# Fitting a helical minibinder to a periplasmic-binding domain

How can a small protein cover exposed hydrocarbon while satisfying the polar groups around it? The target is an Fe/B12 periplasmic-binding domain-containing protein from an Actinomycetota bacterium, and its site mixes greasy helical surface with acidic side chains and backbone. No binder here has been made or tested; all structures and binding effects are predictions.

Target sequence: MTFYHELDPTYFSVTSSTFIGQVYALLGLANIADEAEGAGSGYPQLSEEYILSQNPDLIFLADTKCCAQNIETVSERNGWNVLSAVSEGKIIELDDDIASRWGPRVVDFLEAIATAVEEMTALETVG

Starting binder, 64 residues in three helices: MTAKEFLEYLKKNGLFDIFKQLIKNLPDDGLRRRILRAIQRAYGLSDEDIEEIREEILEEIKRR

Backbone model:
């Protein structure tokens, strides 16, 4: 199960070397940013072409407050409606202020990931 | 995957400390259970393996 974590609408993301990326990795999610150009920085800027080609199962938005991104704006991006995450509603809106360390915001982050994983698992069993 | 193999994987990949912090710092048993089940499913761990992992982490925390 793959994911894309969006830090801003110019497609900066996190790799598994960052705290945020380690949370995803611990839960067994595959991070599309780890194989992307620039991954060595920990915060690569992904190309739109790359994101679309990877067709991540889940999209997590951490640019909702700063940059007004949400399910609707992502769905309206030219070419993004081909993503399974968009058509199946697997876009998770996060608070931009998710913590880089343990605290109350990490609880919200973990709950969002757990819910998304549970929903994906349930879809696998729906015939 | 066995409990031992899982813990070694976490150590090799730099995930062991964040896993211990996760077990230690989650404020309610409900979310902790959901996270452990997600891990169990992702790594193919048995109920016995996940319980062994939980006990080992608690022993590590007690040593501090």
């Amino acid at each position: 199960m793959t994911f894309y974590h969006e830090l801003d609408p110019t497609y900066f993301s996190v790799t598994s070397s960052t705290f945020i990326g380690q949370v995803y990795a611990l839960l067994g999610l595959a991070n599309i940013a780890d194989e992307a150009e620039g991954a060595g920085s920990g915060y690569p800027q992904l190309s739109e072409e790359y994101i679309l080609s990877q067709n991540p199962d889940l999209i997590f938005l951490a640019d909702t407050k700063c940059c007004a991104q949400n399910i609707e704006t992502v769905s309206e991006r030219n070419g993004w409606n081909v993503l399974s995450a968009v058509s199946e509603g697997k876009i998770i809106e996060l608070d931009d202020d998710i913590a880089s360390r343990w605290g109350p915001r990490v609880v919200d982050f973990l709950e969002a990931i757990a819910t998304a994983v549970e929903e994906m698992t349930a879809l696998e069993t729906v015939g | 995957m066995t409990a031992k193999e899982f813990l070694e994987y976490l150590k090799k990949n730099g995930l062991f400390d964040i896993f211990k912090q996760l077990i230690k710092n989650l404020p309610d048993d409900g979310l902790r259970r959901r996270i452990l089940r997600a891990i169990q499913r992702a790594y193919g761990l048995s109920d016995e393996d996940i319980e062994e992992i939980r006990e080992e982490i608690l022993e590590e925390i007690k040593r501090r």

Target residues are always labelled as such; all others belong to the binder. Each step modifies the running best, initially the starting binder, and is compared with it.

## Step 1: Pro27 to Leu, Leu31 to Ala

Loop residue Pro27 rests on target Val107, and Leu31, in helix 3, on target Val107, Leu110 and Glu111. The predicted outcome is a loss of binding. Leu27 finds no steady partner and Ala31 only grazes target Val107, probably leaving hydrophobic surface uncovered.

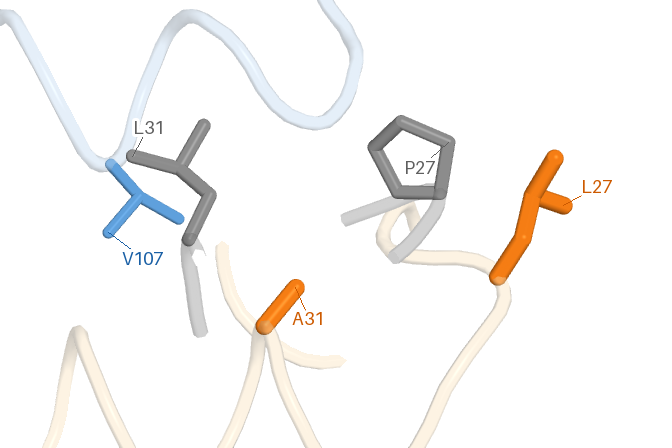
Leu31 to Ala and Pro27 to Leu beside target Val107, with old side chains gray, new ones orange and target residues blue. Only one of the repeated predictions is pictured each time, with dashes for its possible hydrogen bonds; only those that persist from model to model count as bonds in the text.

## Step 2: Ile18 to Leu, Gln21 to Phe, Pro27 to Ala

In helix 2, Ile18 meets target Phe19, Gln22, Val23 and Trp102, while Gln21 hydrogen-bonds to that tryptophan. Pro27 touches target Val107. If you make these swaps, predicted binding stays about level. Leu18 trades target Phe19 for Leu26, Phe21 lies against target Trp102, and Ala27 loses contact. New packing may offset the losses.

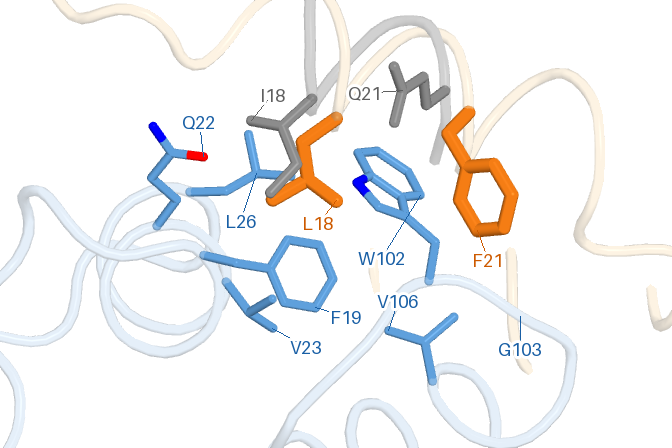
Ile18 to Leu and Gln21 to Phe near target Phe19, Leu26 and Trp102.

## Step 3: Leu26 to Glu, Ala38 to Ile

Loop residue Leu26 barely reaches target Leu110, and Ala38, in helix 3, skims target Leu27 and Val117. Put simply, the modelled binder now sticks more tightly, and both swaps carry forward. Ile38 packs against target Leu110 and Glu111, while Glu26 only brushes target Pro104. The larger hydrophobe plausibly fills spare room, though neither swap is isolated.

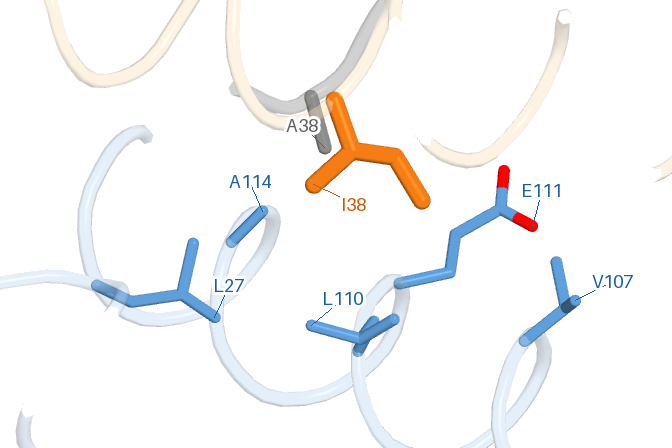
Ala38 to Ile near target Leu110 and Glu111.

## Step 4: Glu26 to Leu, Ile39 to Glu

Glu26 grazes target Pro104; Ile39, in helix 3, leans on target Leu26. Here's the takeaway: predicted binding deteriorates sharply, with no reliable docking arrangement. The starting binder tolerates Leu26, so suspicion falls on Glu39, which would push charge against hydrocarbon.

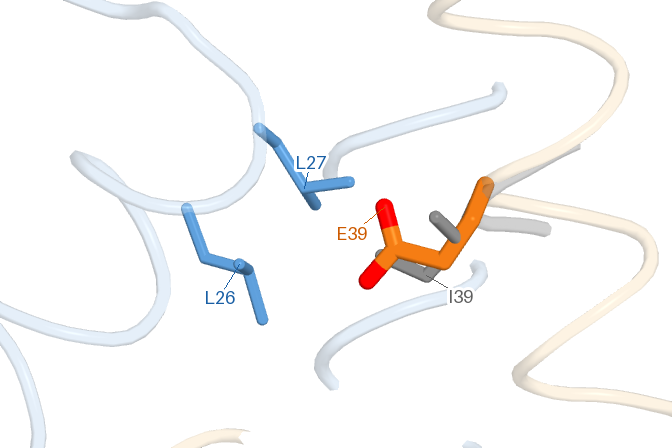
Ile39 to Glu beside target Leu26 and Leu27, overlaid on the earlier pose.

## Step 5: Asn25 to Val, Ile39 to Val

Asn25, in helix 2, lies against target Trp102, and Ile39 against target Leu26. The computed outcome is weaker binding. The binder shifts, Val25 loses the tryptophan, and Val39 hardly reaches target Leu26 and Leu27. Either valine may be too short.

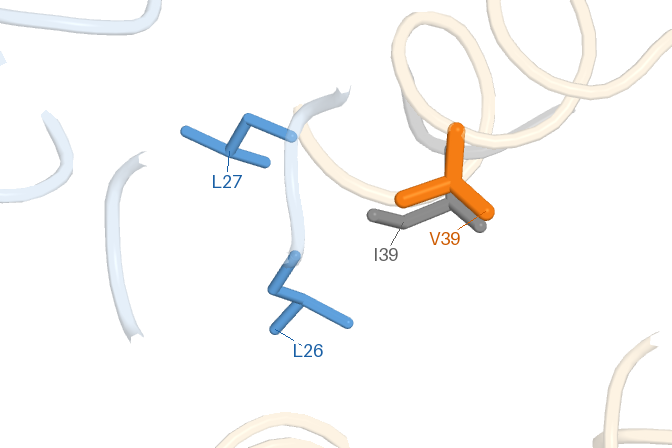
Ile39 to Val beside target Leu26 and Leu27.

## Step 6: Ile18 to Lys, Leu22 to Phe

Ile18 contacts target Phe19, Gln22 and Trp102; Leu22, also in helix 2, contacts target Val106 and Leu110. Make these swaps and predicted binding drops steeply, leaving placement uncertain. Burying lysine's charge or accommodating a rigid ring could each be costly.

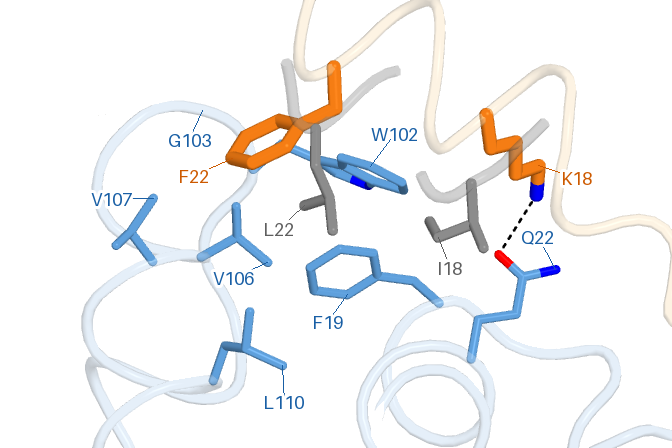
Leu22 to Phe and Ile18 to Lys among target Phe19, Trp102, Val106 and Leu110.

## Step 7: Leu10 to Ile, Leu31 to Met

Leu10, in helix 1, now just brushes target Leu26, as Leu31 does target Val107. Simply put, the binder is expected to stick much as before. Both replacements keep these glancing contacts, suggesting some tolerance for similar hydrophobes.

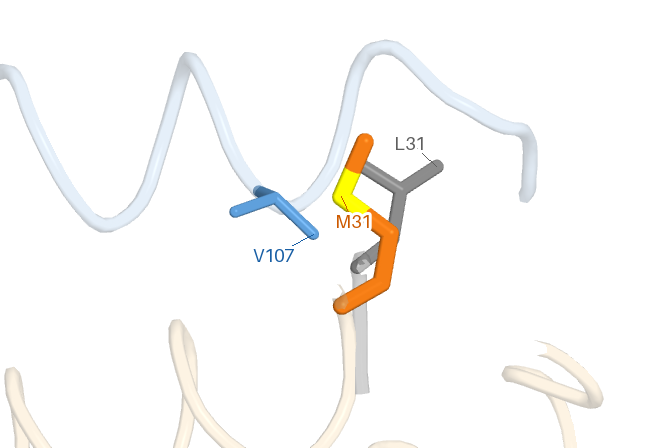
Leu31 to Met beside target Val107.

## Step 8: Leu22 to Phe, Ile38 to Tyr

Leu22 sits against target Val106 and Leu110, and Ile38 against target Leu110 and Glu111. The takeaway is a severe decline in predicted binding. No convincing complex emerges, perhaps because aromatic rings crowd the space around target Leu110.

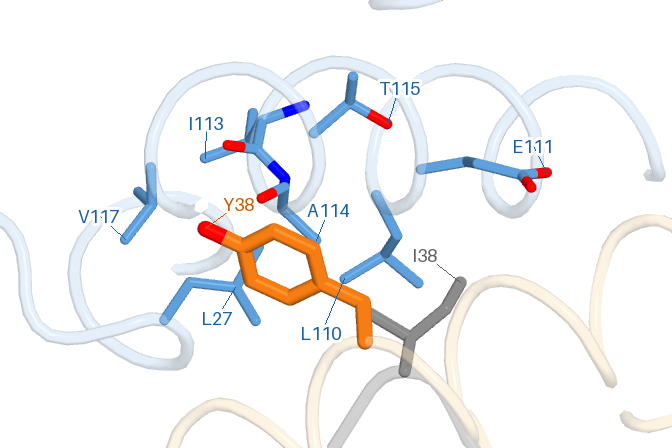
Ile38 to Tyr near target Leu110 and Ala114, overlaid on the earlier pose.

## Step 9: Leu15 to Gln, Gln21 to Glu, Asp29 to Glu

Leu15, in helix 2, covers target Ala25 and Leu26. Gln21 touches target Trp102, and Asp29 has no steady partner. The outcome is a predicted loss of binding. Gln15 hydrogen-bonds to target Ala25's backbone but gives up target Leu26. Neither glutamate makes lasting contact, and Asn25 leaves target Trp102. Lost packing seemingly outweighs the new bond.

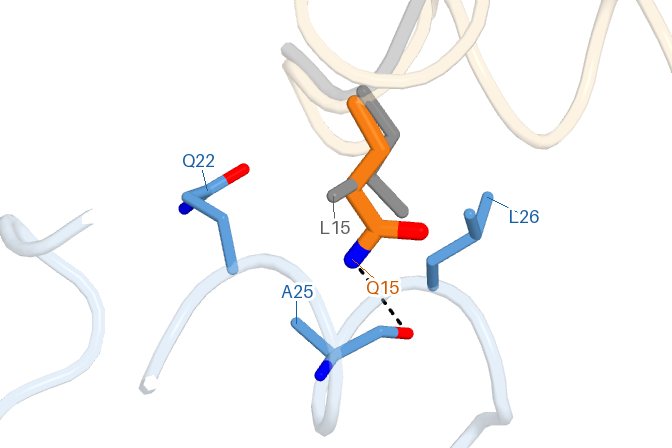
Leu15 to Gln beside target Ala25 and Leu26.

## Step 10: Leu22 to Ile, Ile38 to Tyr

Both original residues pack against target Leu110. If you make these swaps, modelled binding plummets, with no dependable pose. Tyr38 recurs from step 8, implicating its bulk, although isoleucine's branching at 22 could also hurt.

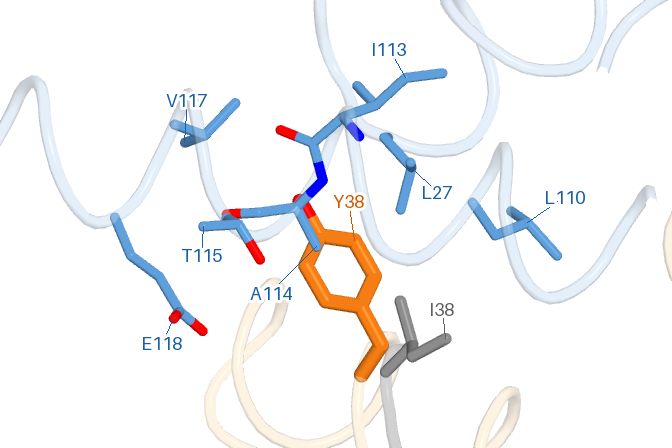
Ile38 to Tyr near target Leu110 and Val117, overlaid on the earlier pose.

## Step 11: Lys11 to Arg, Phe19 to Leu

Lys11, in helix 1, has no steady target contact; Phe19, in helix 2, rests on target Leu26. In short, the binder is predicted to hold more tightly, and both swaps are kept. Arg11 stays unengaged and Leu19 retains the contact. Ile18 gains target Leu26, and Arg41 replaces Arg34 in pairing with target Glu111, while Leu22 loses target Leu110. These mixed changes do not clearly explain the gain.

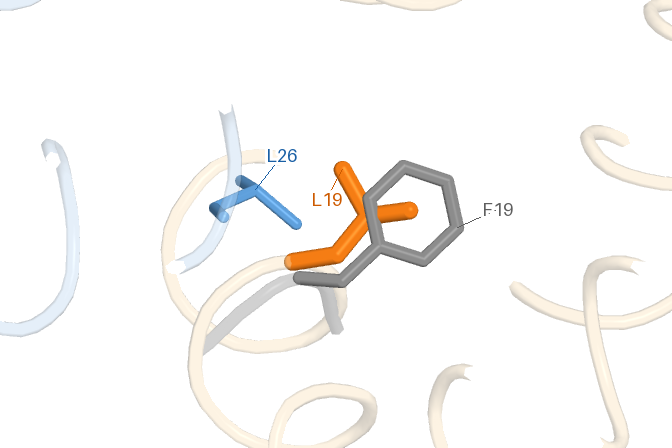
Phe19 to Leu beside target Leu26.

## Step 12: Gly14 to Ala, Ile38 to Glu, Ile39 to Arg

Loop residue Gly14 skims target Gln22. Ile38 meets target Leu110 and Glu111, and Ile39 target Leu26. Here's the takeaway: computed binding deteriorates badly, and docking becomes uncertain. Charges probably suit these leucine-facing positions poorly, and target Glu111 may repel Glu38.

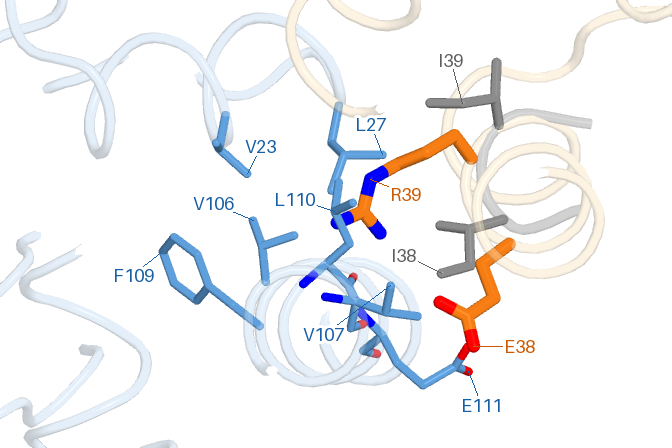
Ile38 to Glu and Ile39 to Arg near target Leu27, Leu110 and Glu111, overlaid on the earlier pose.

## Step 13: Gln21 to Glu, Tyr43 to Phe

Gln21 now lacks a steady partner; Tyr43, in helix 3, hydrogen-bonds to target Leu26's backbone. The modelled outcome is weaker binding. The binder shifts, with Glu21 grazing target Val107 and Phe43 resting on target Gly28. Losing the hydroxyl likely removes an anchor.

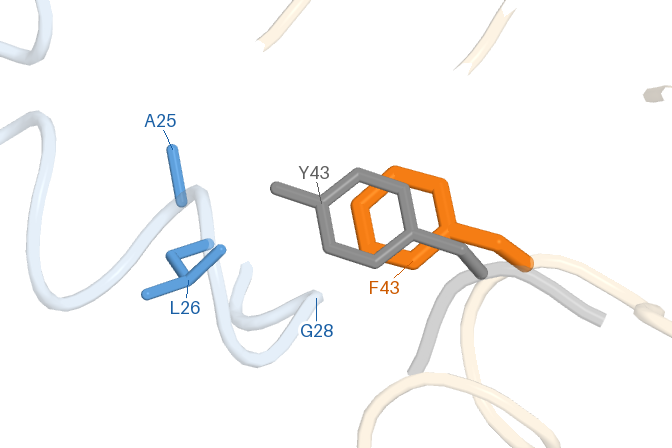
Tyr43 to Phe near target Leu26 and Gly28.

## Step 14: Leu10 to Val, Leu31 to Ile, Arg34 to Glu

Leu10 brushes target Leu26, while Leu31 and Arg34, both in helix 3, contact target Val107. With these swaps, expected binding falls drastically, and no credible pose remains. Reversing a charge near target Asp108 and Glu111 is a plausible cause, though the other swaps may contribute.

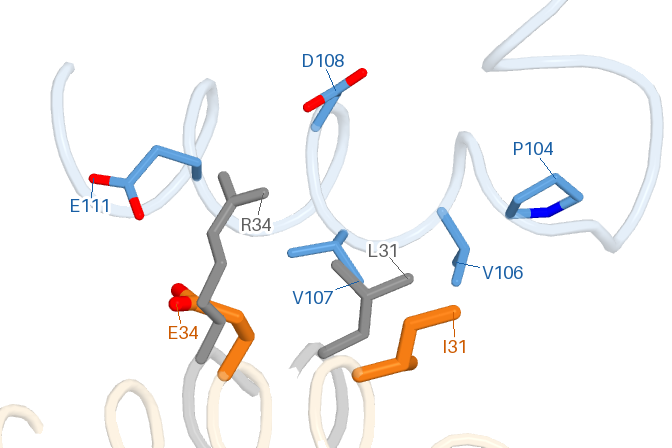
Leu31 to Ile and Arg34 to Glu near target Val107, Asp108 and Glu111, overlaid on the earlier pose.

## Step 15: Ile18 to Met, Ile38 to Glu

Ile18 touches target Phe19, Gln22 and Leu26; Ile38 touches target Leu110 and Glu111. Put simply, the predicted grip is far weaker, with no trustworthy placement. Methionine stays hydrophobic, so Glu38, shared with step 12, is the likelier cause.

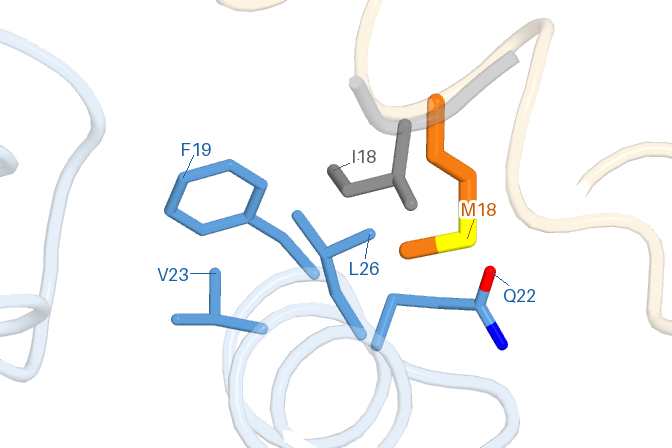
Ile18 to Met near target Phe19, Gln22 and Leu26, overlaid on the earlier pose.

## Step 16: Ile18 to Val, Ile39 to Met, Ala42 to Ser

Ile18 and Ile39 both contact target Leu26, and Ala42, in helix 3, skims target Leu27. The takeaway is that predicted binding holds roughly steady. Val18 keeps only target Gln22, Met39 spans target Leu26 and Leu27, and Ser42 grazes target Leu27 and Ala114. Methionine's reach may compensate for valine's retreat.

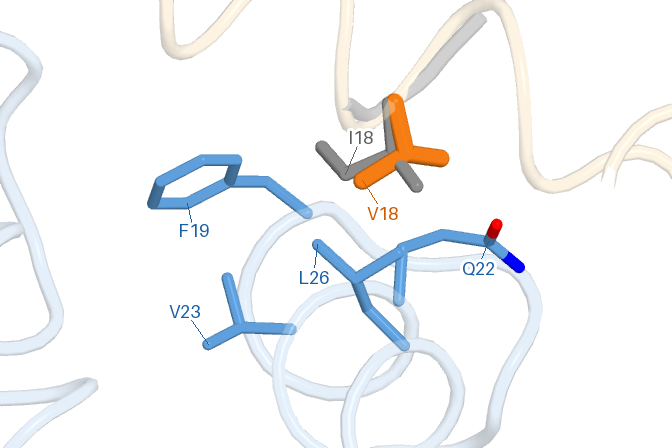
Ile18 to Val near target Phe19, Gln22 and Leu26.

## Step 17: Gln21 to Glu, Ala42 to Asn, Arg64 to Gln

Gln21 and terminal Arg64 lack steady contacts, and Ala42 barely meets target Leu27. The outcome is a predicted gain in binding, and all three swaps stay. Asn42 packs against target Leu27 and hydrogen-bonds to its backbone, Glu21 brushes target Trp102, and Gln64 remains unengaged. Since Glu21 also appears in weaker variants, Asn42 is the likeliest contributor, though it is never tried alone.

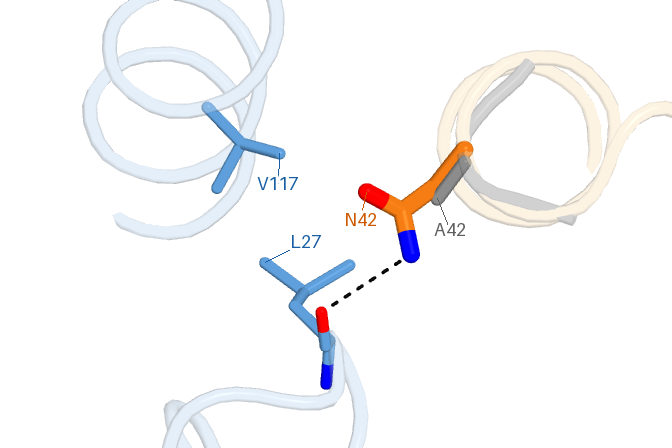
Ala42 to Asn near target Leu27 and Val117.

## Step 18: Asn25 to Gln, Pro27 to Glu, Tyr43 to Phe

Asn25 lies on target Trp102, Pro27 has no steady partner, and Tyr43 hydrogen-bonds to the backbone of target Leu26 and Gly28. Make these swaps and computed binding goes down. Gln25 only grazes the tryptophan and Glu27 stays unengaged. Phe43 packs against target Leu26 and Leu27 but cannot hydrogen-bond, again suggesting that the hydroxyl matters.

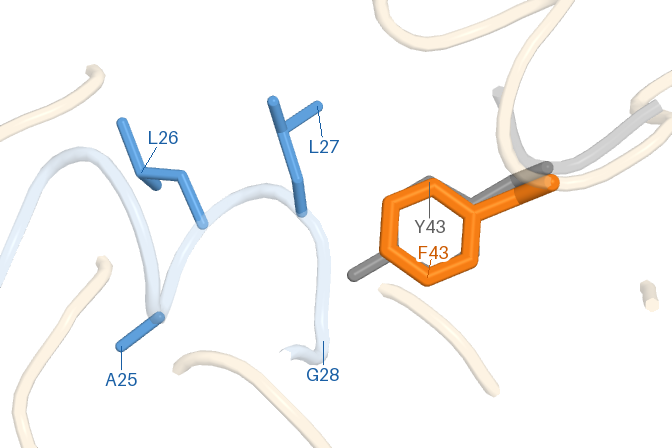
Tyr43 to Phe near target Leu26, Leu27 and Gly28.

## What this target wants

The best design comes from step 17 and carries Arg11, Leu19, Glu21, Glu26, Ile38, Asn42 and Gln64. It is predicted to bind far better than the start, through a confidently modelled interface.

Final sequence: MTAKEFLEYLRKNGLFDILKELIKNEPDDGLRRRILRIIQRNYGLSDEDIEEIREEILEEIKRQ

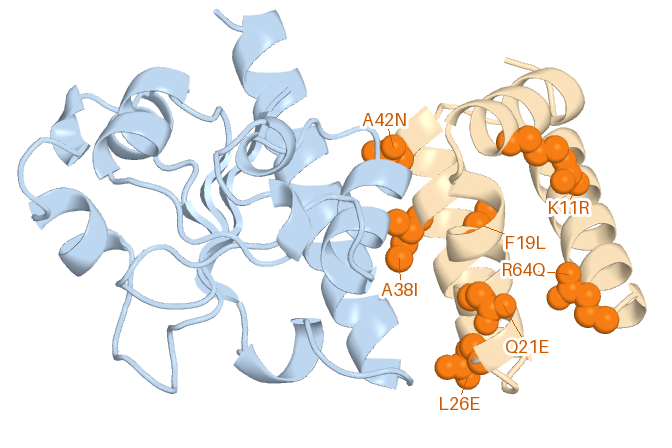
The final complex, with the target pale blue, the binder pale orange and side chains that differ from the start as orange spheres.

The predictions favor medium-sized aliphatic side chains at the centre: Leu15, Ile18, Leu19 and Ile39 around target Leu26, and Leu22, Ile35 and Ile38 against target Leu110. At the edges, they favor Asn25 against target Trp102, Leu31 near target Pro104, and Asn42 and Tyr43 hydrogen-bonding to the backbone from target Leu26 to Gly28. Arg34 supplies positive charge for target Asp108, and Arg41 for target Glu111 and Glu118.

With the caution that every swap comes in company, the predictions argue against charges at 18, 38 or 39, aromatic rings at 22 or 38, an acid at 34, shrinking 31 or 39, and removing Tyr43's hydroxyl.